The target is a bacterial DUF4160 domain-containing protein.

Target sequence: MPAITRFRGLNIGIYTADHRPAHVHVEGAGLLIVFYLNCWTGPVAIRESYGANSKTEKQVANFLNENLQLLCTAWENFHGDPT

Starting nanobody, numbered sequentially along the chain: EVQLLESGGGLVQAGDSLRLSCAASGRTSSIKSVGWFRQAPGKEREFVAAINWSDDRTYYADSVKGRFTISRDNAKNTVYLQMNSLKPEDTAIYYCAAVSASYNPDTGYIPIHIYWGQGTQVTVSS

Predicted complex (target, then binder):
């Protein structure tokens, strides 16, 4: 089965106004977490977290780390050098 | 939605070459990059290679640099992984994955979607 980008009902995305270093915004279900990607080697690190417990933070971080290089290329596509 | 179908896996001997294909269908105009990952039994899935759709820039894991080449056929929405000098440790299920993004001009938020294929088995015997 193909994997789906909405992780556990949360959106993962970037903003057009974002600037480096590369980061993603995880939103939904009453929470907001912003992760630095730390491209290209990771691991991701929380910049900000609202409304999420530590279990959710770890689960999201694991998902992001498993997809790190793709997320870095996505950021690079919109914003250039992710570092 | 984007659907991905891998092909080209098989059983080969150490030192052989093999070419994997990843055919993308659906909303392919939103694809921003495609990559290959692999998962050996009992191990975590690991990154192998990626290609950026906008400028064809490529990225490789250290373990495959110089042996594997990722490329794409722009006309067919197909990405290839040419695997040369295969080793037993390259044995794994190989997955392609695509990153797509849909710009929303109302919010400035760009949700990122990742789609995975079902995988193709590569087995390298010594």
């Amino acid at each position: 089965m193909p994997a789906i980008t909405r992780f556990r009902g949360l959106n993962i995305g970037i903003y057009t106004a974002d600037h480096r270093p590369a980061h993603v915004h995880v939103e939904g279900a009453g929470l907001l977490i912003v992760f630095y990607l730390n491209c290209w080697t990771g691991p991701v690190a929380i910049r900000e977290s609202y409304g999420a417990n530590s279990k959710t933070e770890k689960q999201v971080a694991n998902f992001l780390n498993e997809n790190l290089q793709l997320l870095c290329t996505a950021w690079e596509n919109f914003h250039g050098d992710p570092t | 939605e984007v659907q991905l179908l891998e092909s080209g896996g098989g059983l080969v001997q150490a030192g052989d070459s093999l070419r994997l294909s990843c055919a993308a269908s659906g909303r392919t105009s939103s694809i921003k990059s495609v990559g290959w990952f692999r998962q050996a039994p009992g191990k975590e899935r690991e990154f192998v290679a990626a290609i950026n759709w906008s400028d064809d820039r490529t990225y490789y894991a250290d373990s495959v640099k110089g042996r594997f080449t990722i490329s794409r056929d722009n006309a067919k929405n197909t990405v290839y992984l040419q695997m040369n000098s295969l080793k037993p440790e390259d044995t794994a299920i190989y997955y392609c994955a695509a990153v797509s993004a849909s710009y929303n001009p109302d919010t400035g938020y760009i949700p990122i979607h990742i789609y995975w294929g079902q995988g193709t088995q590569v087995t390298v015997s010594s």

Nothing here has been tested in the laboratory: all structures and effects on binding are computed.

## Candidate 1

What does N52V+A101L do to the starting nanobody?

Result: Predicted affinity is much higher, and this design becomes the parent. In CDR2, Val52 gives up asparagine's hydrogen bond to target Asn77 and packs on target Thr73. In CDR3, Leu101 keeps alanine's contact with target Phe78 and also reaches target Ala74. Better nonpolar coverage of this helix may explain the gain, though neither replacement is tested alone.

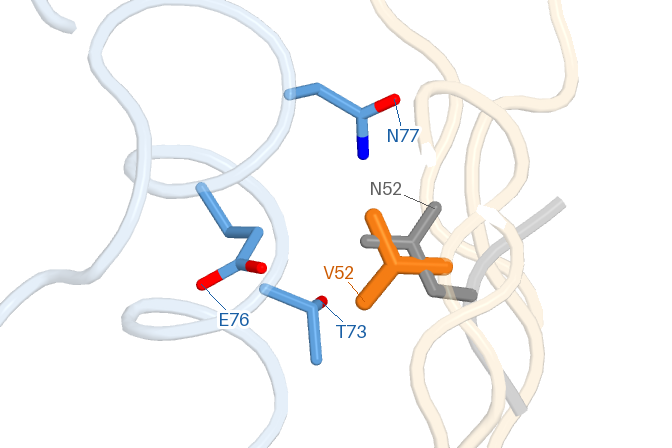
N52V near target Thr73, Glu76 and Asn77, with the old side chain gray, the new one orange and target residues blue. Here and below, any dashes link polar atoms that lie close in one sampled model; some don't hold up in repeat predictions, and the text doesn't count them.

## Candidate 2

How does Y103F+I112Y in CDR3 compare with the new parent?

Result: It comes out far behind in the prediction. Phe103 rests on target Thr16, as tyrosine does. Tyr112 keeps isoleucine's contacts, adds Ile12, Ile14 and Val24 on the target, and hydrogen-bonds to the backbone of target Leu71. Binder Ile114 and Trp116, however, leave target Leu70. The ring may be too bulky between the target's strands and helix.

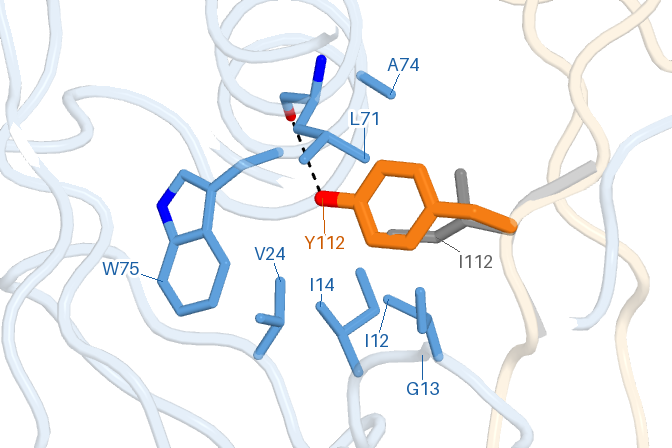
I112Y among target Ile12, Ile14, Val24 and Leu71.

## Candidate 3

What follows from G35Y+H113L?

Result: The modelled interface deteriorates sharply. Gly35 in CDR1 only grazes target Leu70, whereas tyrosine packs on it and hydrogen-bonds to target Thr73. Binder Ser33 loses its own bond to that threonine, and in CDR3, Leu113 loosens histidine's contact with target Thr5. The added ring may displace useful neighbours.

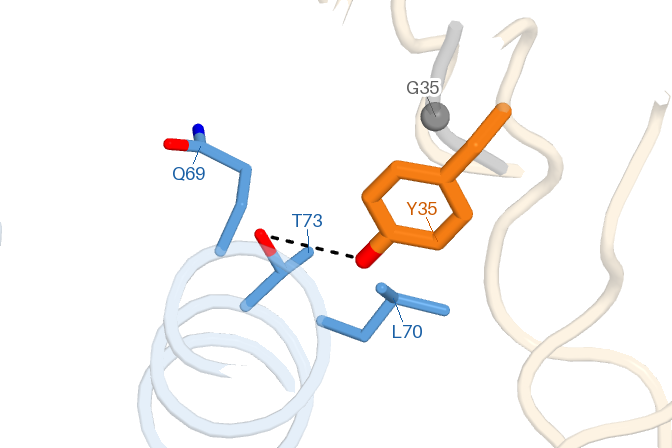
G35Y beside target Gln69, Leu70 and Thr73.

## Candidate 4

How does Y59N in CDR2 fare?

Result: The predicted effect is strongly negative. Binder Tyr59 packs on target Trp40 and hydrogen-bonds to target Glu76. Asparagine hardly reaches the tryptophan and loses the bond. Tyrosine probably suits this site because it offers both a broad ring and a hydroxyl at the tip.

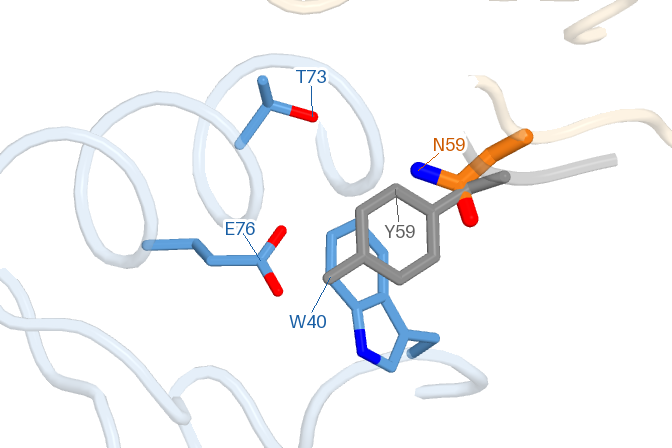
Y59N with target Trp40, Thr73 and Glu76.

## Candidate 5

What happens with G35F+L101Y?

Result: Predicted affinity is far lower. Binder Phe35 covers target Gln69, Leu70 and Thr73, where glycine makes almost no contact. Binder Tyr101 retains leucine's packing and adds a hydrogen bond to target Asn77. Yet binder Ser33 again loses its bond, and binder Arg57 its salt bridge to target Glu76. Both designs with a ring at position 35 suggest crowding, though neither isolates it.

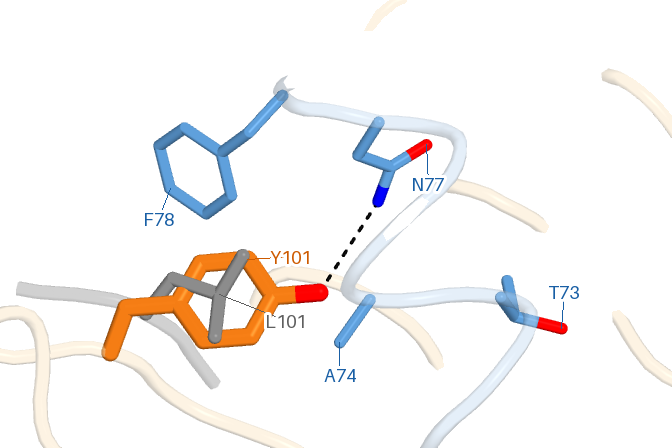
L101Y near target Ala74, Asn77 and Phe78.

## Candidate 6

Where does Y103R+Y109L in CDR3 leave the design?

Result: It falls behind the parent in the prediction. Binder Tyr103 lies against target Thr16, while arginine finds no lasting partner. Binder Leu109 preserves tyrosine's packing on target Gly13 and Tyr15 and adds target Ile14. The lost contact at 103 or the missing flat ring at 109 could be responsible.

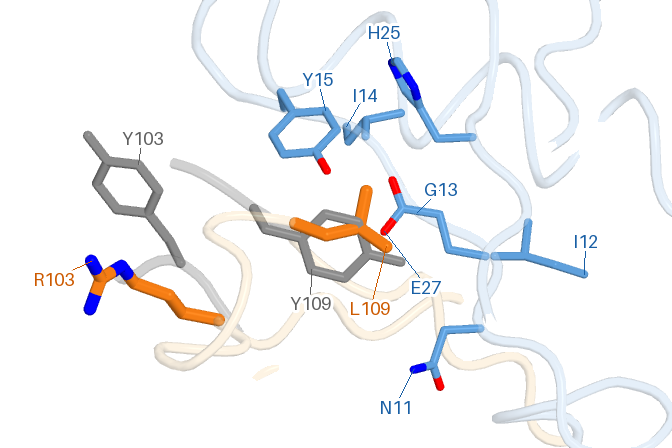
Y109L and Y103R, with target Gly13, Ile14 and Tyr15 among the residues drawn.

## Candidate 7

What is the effect of V99Y+I110V in CDR3?

Result: The modelled interface deteriorates greatly. Binder Val99 packs on target Leu70 and Ala74. Tyrosine trades Leu70 for the target's Thr73, hydrogen-bonding to its backbone and to target Asn77. Binder Val110, a carbon shorter than isoleucine, no longer reaches target Thr16. The new polar bonds apparently cannot make up for the lost packing.

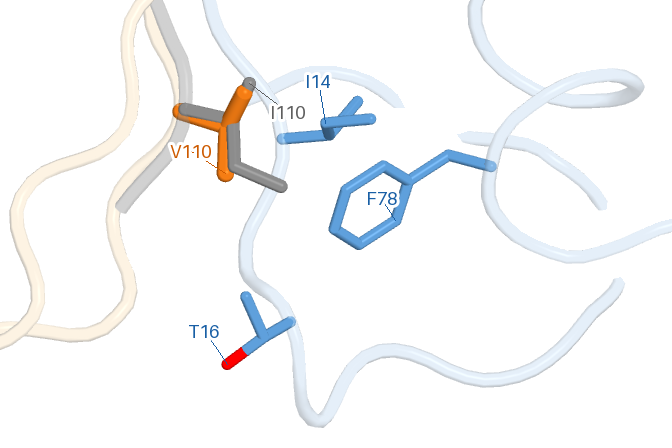
I110V with target Ile14, Thr16 and Phe78.

## Candidate 8

How does CDR3 respond to G108Y+Y109R?

Result: This pair has a large negative predicted effect. Binder Tyr108 keeps glycine's backbone pairing with target Thr16 but adds no packing. Binder Arg109 still touches target Tyr15 and loses target Gly13. A flat ring may cover that exposed strand better than a flexible, charged chain, although replacing the glycine could also strain the loop.

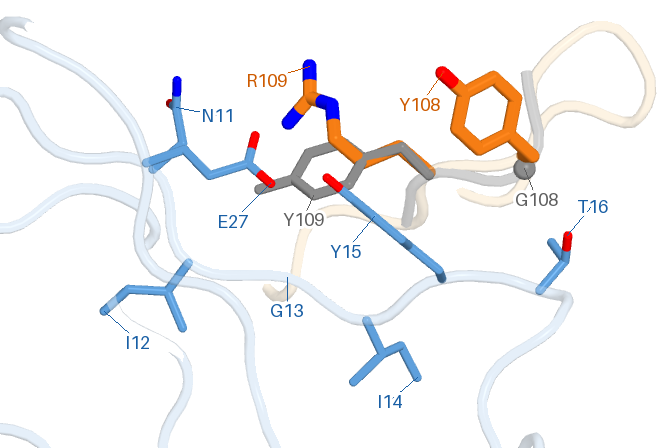
Y109R and G108Y along target Gly13, Tyr15 and Thr16.

## Candidate 9

What comes of Y103F+I114Y in CDR3?

Result: Predicted affinity is much lower. Binder Phe103 again holds the contact with target Thr16. Binder Tyr114 packs on target Asn67 and Leu70, like isoleucine, and gains a hydrogen bond to the asparagine. In the framework, Arg45 loses its bond to the backbone of target Glu66 and Trp116 leaves target Leu70, perhaps because the ring needs more room.

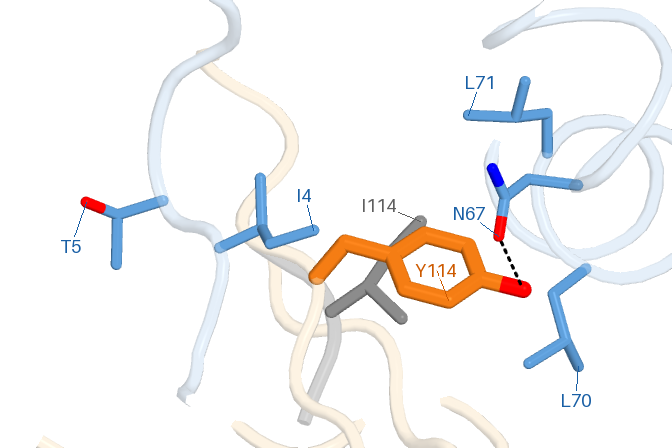
I114Y near target Asn67, Leu70 and Leu71.

## Candidate 10

What does A97E do at the base of CDR3?

Result: The predicted effect is negative. Alanine just brushes target Leu70. Glutamate packs on it and on target Asn67, while binder Ile114 and Trp116 lose their hold on the leucine. A carboxylate with no salt bridge is probably a poor substitute for those hydrophobic neighbours.

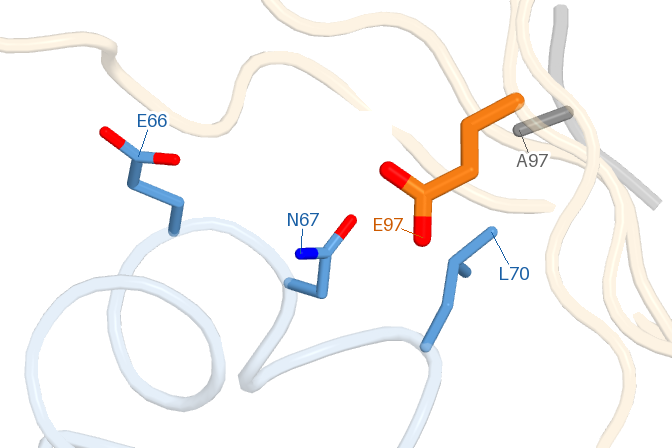
A97E beside target Glu66, Asn67 and Leu70.

## Candidate 11

How does S54R in CDR2 compare?

Result: It comes out ahead in the prediction and becomes the parent, carrying N52V+A101L with it. Serine scarcely meets target Asn77. Arginine packs against that residue, bonds to it through its own backbone, and hydrogen-bonds to the backbone of target Phe78. A long, positive side chain plausibly suits the exposed carbonyls at the end of this helix.

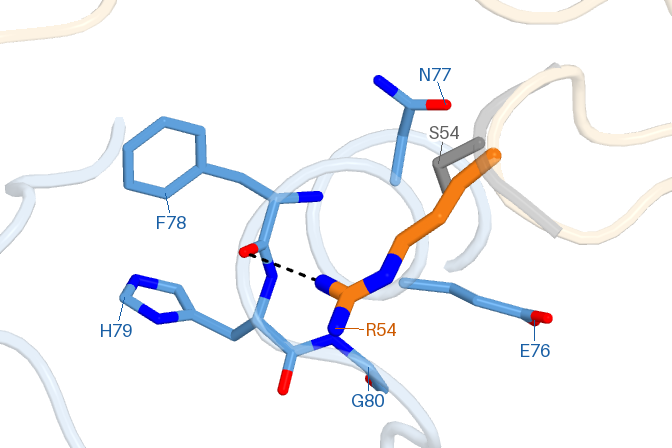
S54R near target Asn77, Phe78, His79 and Gly80.

## Candidate 12

What does K32G in CDR1 do to this parent?

Result: Predicted affinity is lower. Binder Lys32 packs on target Asn77, and glycine leaves only a trace of that contact. No other contact changes, so the lysine's long side chain seems to provide useful cover for the helix.

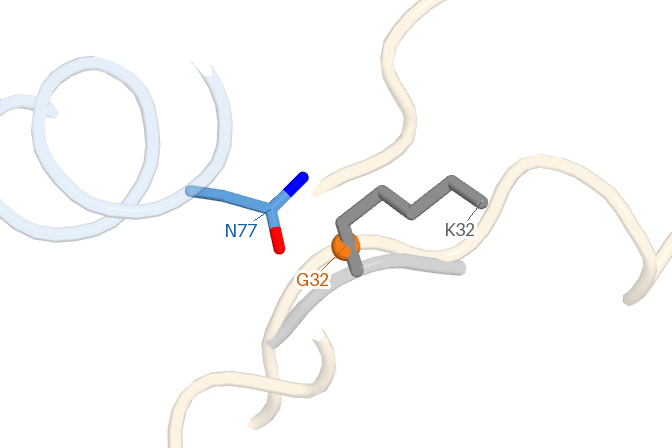
K32G next to target Asn77.

## Candidate 13

How does S33A+H113N fare?

Result: The modelled interface deteriorates. In CDR1, alanine lacks the hydroxyl with which Ser33 hydrogen-bonds to target Thr73. In CDR3, His113 is only marginally in contact with target Thr5, and asparagine stays similarly distant. The lost bond is the more visible explanation, but the two effects cannot be separated.

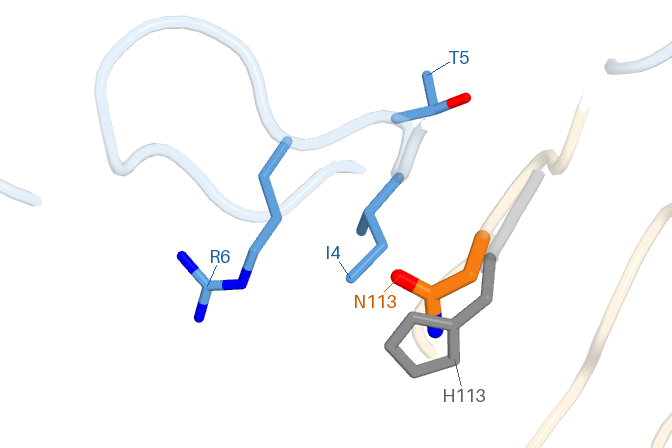
H113N near target Ile4, Thr5 and Arg6.

## Candidate 14

And what about S33A+I110V?

Result: This design also comes out behind in the prediction. Binder Ala33 packs on target Thr73 without serine's hydrogen bond. Binder Val110 keeps its backbone pairing with target Ile14 and its contact with target Phe78, but again drops target Thr16. Each replacement removes a small interaction, and either may contribute.

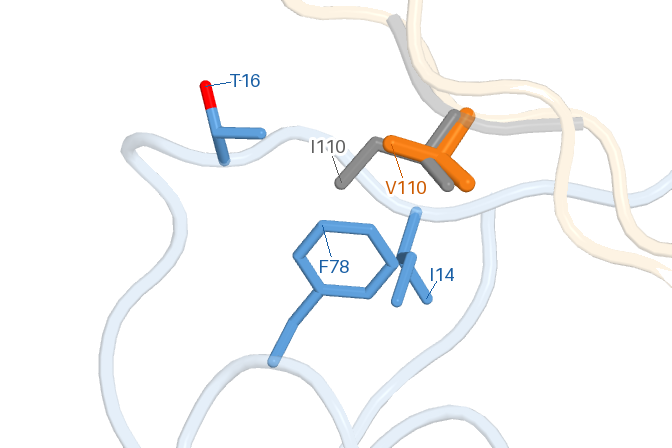
I110V alongside target Ile14, Thr16 and Phe78.

## Candidate 15

What follows from P111W+I114Y in CDR3?

Result: The predicted effect is heavily negative. Binder Pro111 skims target Ile12 and Gly13, whereas tryptophan packs on target Ile4 and Asn11. Binder Tyr114 gains target Thr5 and Leu71 but leaves target Leu70, as does binder Ala97. Uncovering that leucine may be costly, and removing proline may loosen the loop.

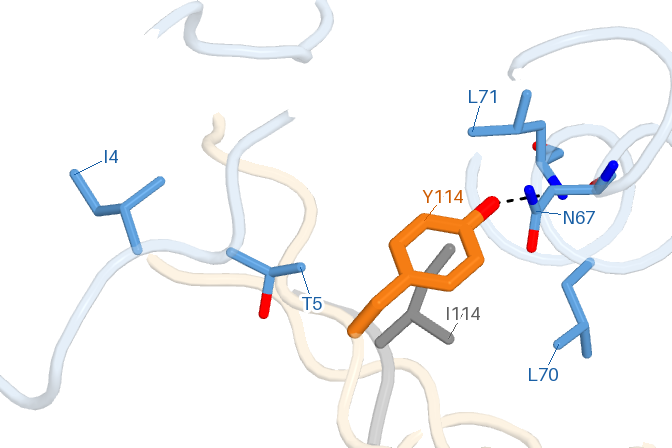
I114Y among target Thr5, Asn67, Leu70 and Leu71.

## Candidate 16

What is the effect of D55S in CDR2?

Result: Predicted affinity is essentially unchanged, and the parent is kept. Binder Asp55 lies near the like charge of target Glu76, and serine replaces that pairing with a hydrogen bond. The chemistry looks favorable, so the contacts do not explain the absence of a gain.

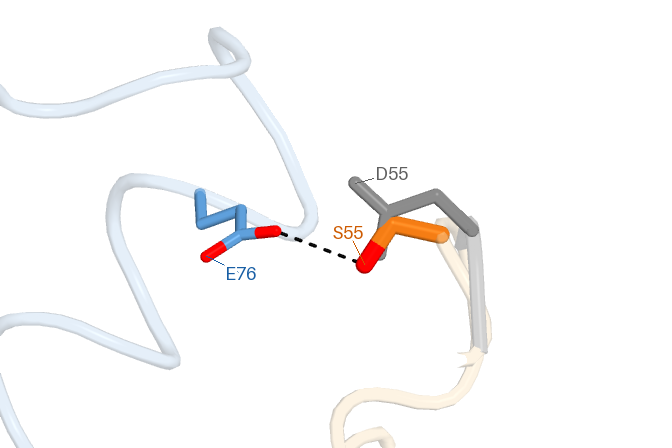
D55S beside target Glu76.

## Candidate 17

How does V52Y in CDR2 compare with the parent?

Result: It trails in the prediction. Both valine and tyrosine pack on target Thr73, Glu76 and Asn77, and tyrosine adds a hydrogen bond to the glutamate. Farther away, binder Arg45 loses target Glu66 and binder Ala97 loses target Leu70. The larger side chain may shift how the nanobody sits on the helix.

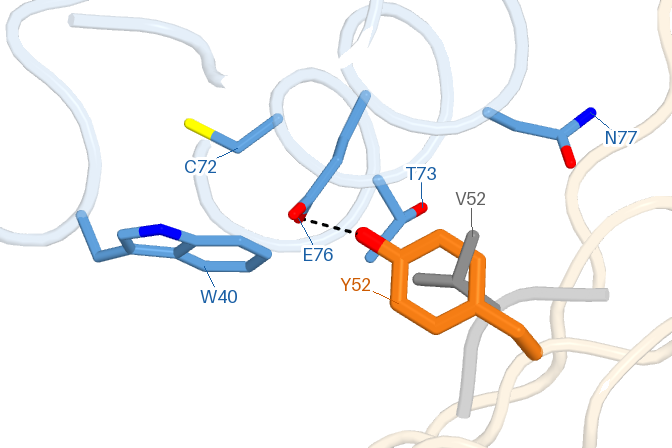
V52Y with target Trp40, Thr73, Glu76 and Asn77.

## Candidate 18

What happens with K32Q in CDR1?

Result: Predicted affinity is substantially lower. Glutamine, like glycine, largely loses lysine's contact with target Asn77. Binder Arg45 also lets go of target Glu66, and binder Leu101 moves from target Ala74 to Phe78. Lysine's length or charge may matter, but the contacts do not clearly show why glutamine costs more than glycine.

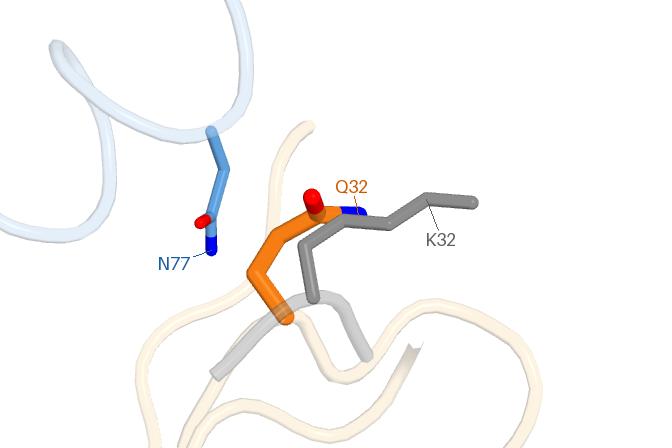
K32Q near target Asn77.

## Candidate 19

What does Y59R+I114L do?

Result: The modelled interface deteriorates severely. In CDR2, Arg59 still packs on target Trp40 but loses tyrosine's packing and hydrogen bond with target Glu76, despite its complementary charge. In CDR3, Leu114 preserves isoleucine's contacts and adds a backbone bond to target Ile4. Since Y59N alone is also costly, losing the tyrosine is the likelier cause.

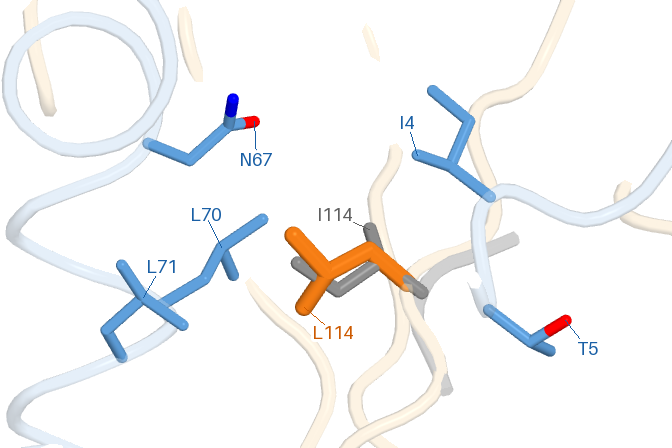
I114L near target Ile4, Asn67 and Leu70.

## What the predictions favor

The best design is candidate 11, with N52V+S54R+A101L. Its interface is modelled with confidence, and it comes out far ahead of the starting nanobody in the prediction.

Final sequence: EVQLLESGGGLVQAGDSLRLSCAASGRTSSIKSVGWFRQAPGKEREFVAAIVWRDDRTYYADSVKGRFTISRDNAKNTVYLQMNSLKPEDTAIYYCAAVSLSYNPDTGYIPIHIYWGQGTQVTVSS

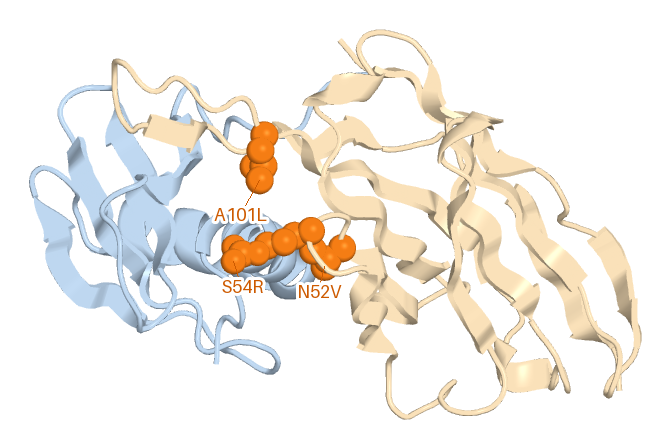
The final complex, with the target pale blue, the binder pale orange and side chains that differ from the start as orange spheres.

The predictions favor a binder that grips two neighbouring surfaces. One is the target's stretch from Ile12 to Thr16, which pairs with the CDR3 backbone at Gly108, Ile110 and Ile112. The favored design has aliphatic side chains at binder positions 110 and 112, with Tyr109 over target Gly13 and Tyr15 and Tyr103 against target Thr16.

The other is the target's helical surface from Glu66 to Phe78. Around its Leu70, Thr73 and Ala74, the models favor the compact hydrophobic binder residues Val52, Ala97, Val99, Leu101 and Ile114, with framework Phe37 and Trp116 also covering the leucine. Polar groups belong at particular sites: binder Ser33 bonds to target Thr73, binder Tyr59 bridges target Trp40 and Glu76, and the long, positive Lys32 and Arg54 of the binder meet target Asn77 near the helix end.

The predictions argue against glutamate at binder position 97, against replacing Lys32 or Tyr59, and against tyrosine at 52. Designs with new rings at binder positions 35, 99, 101, 108, 111, 112 or 114 also fall behind, although each is tested only alongside another replacement. On this target, extra contacts often come at the expense of existing ones, and the models favor additions that leave the established fit largely intact.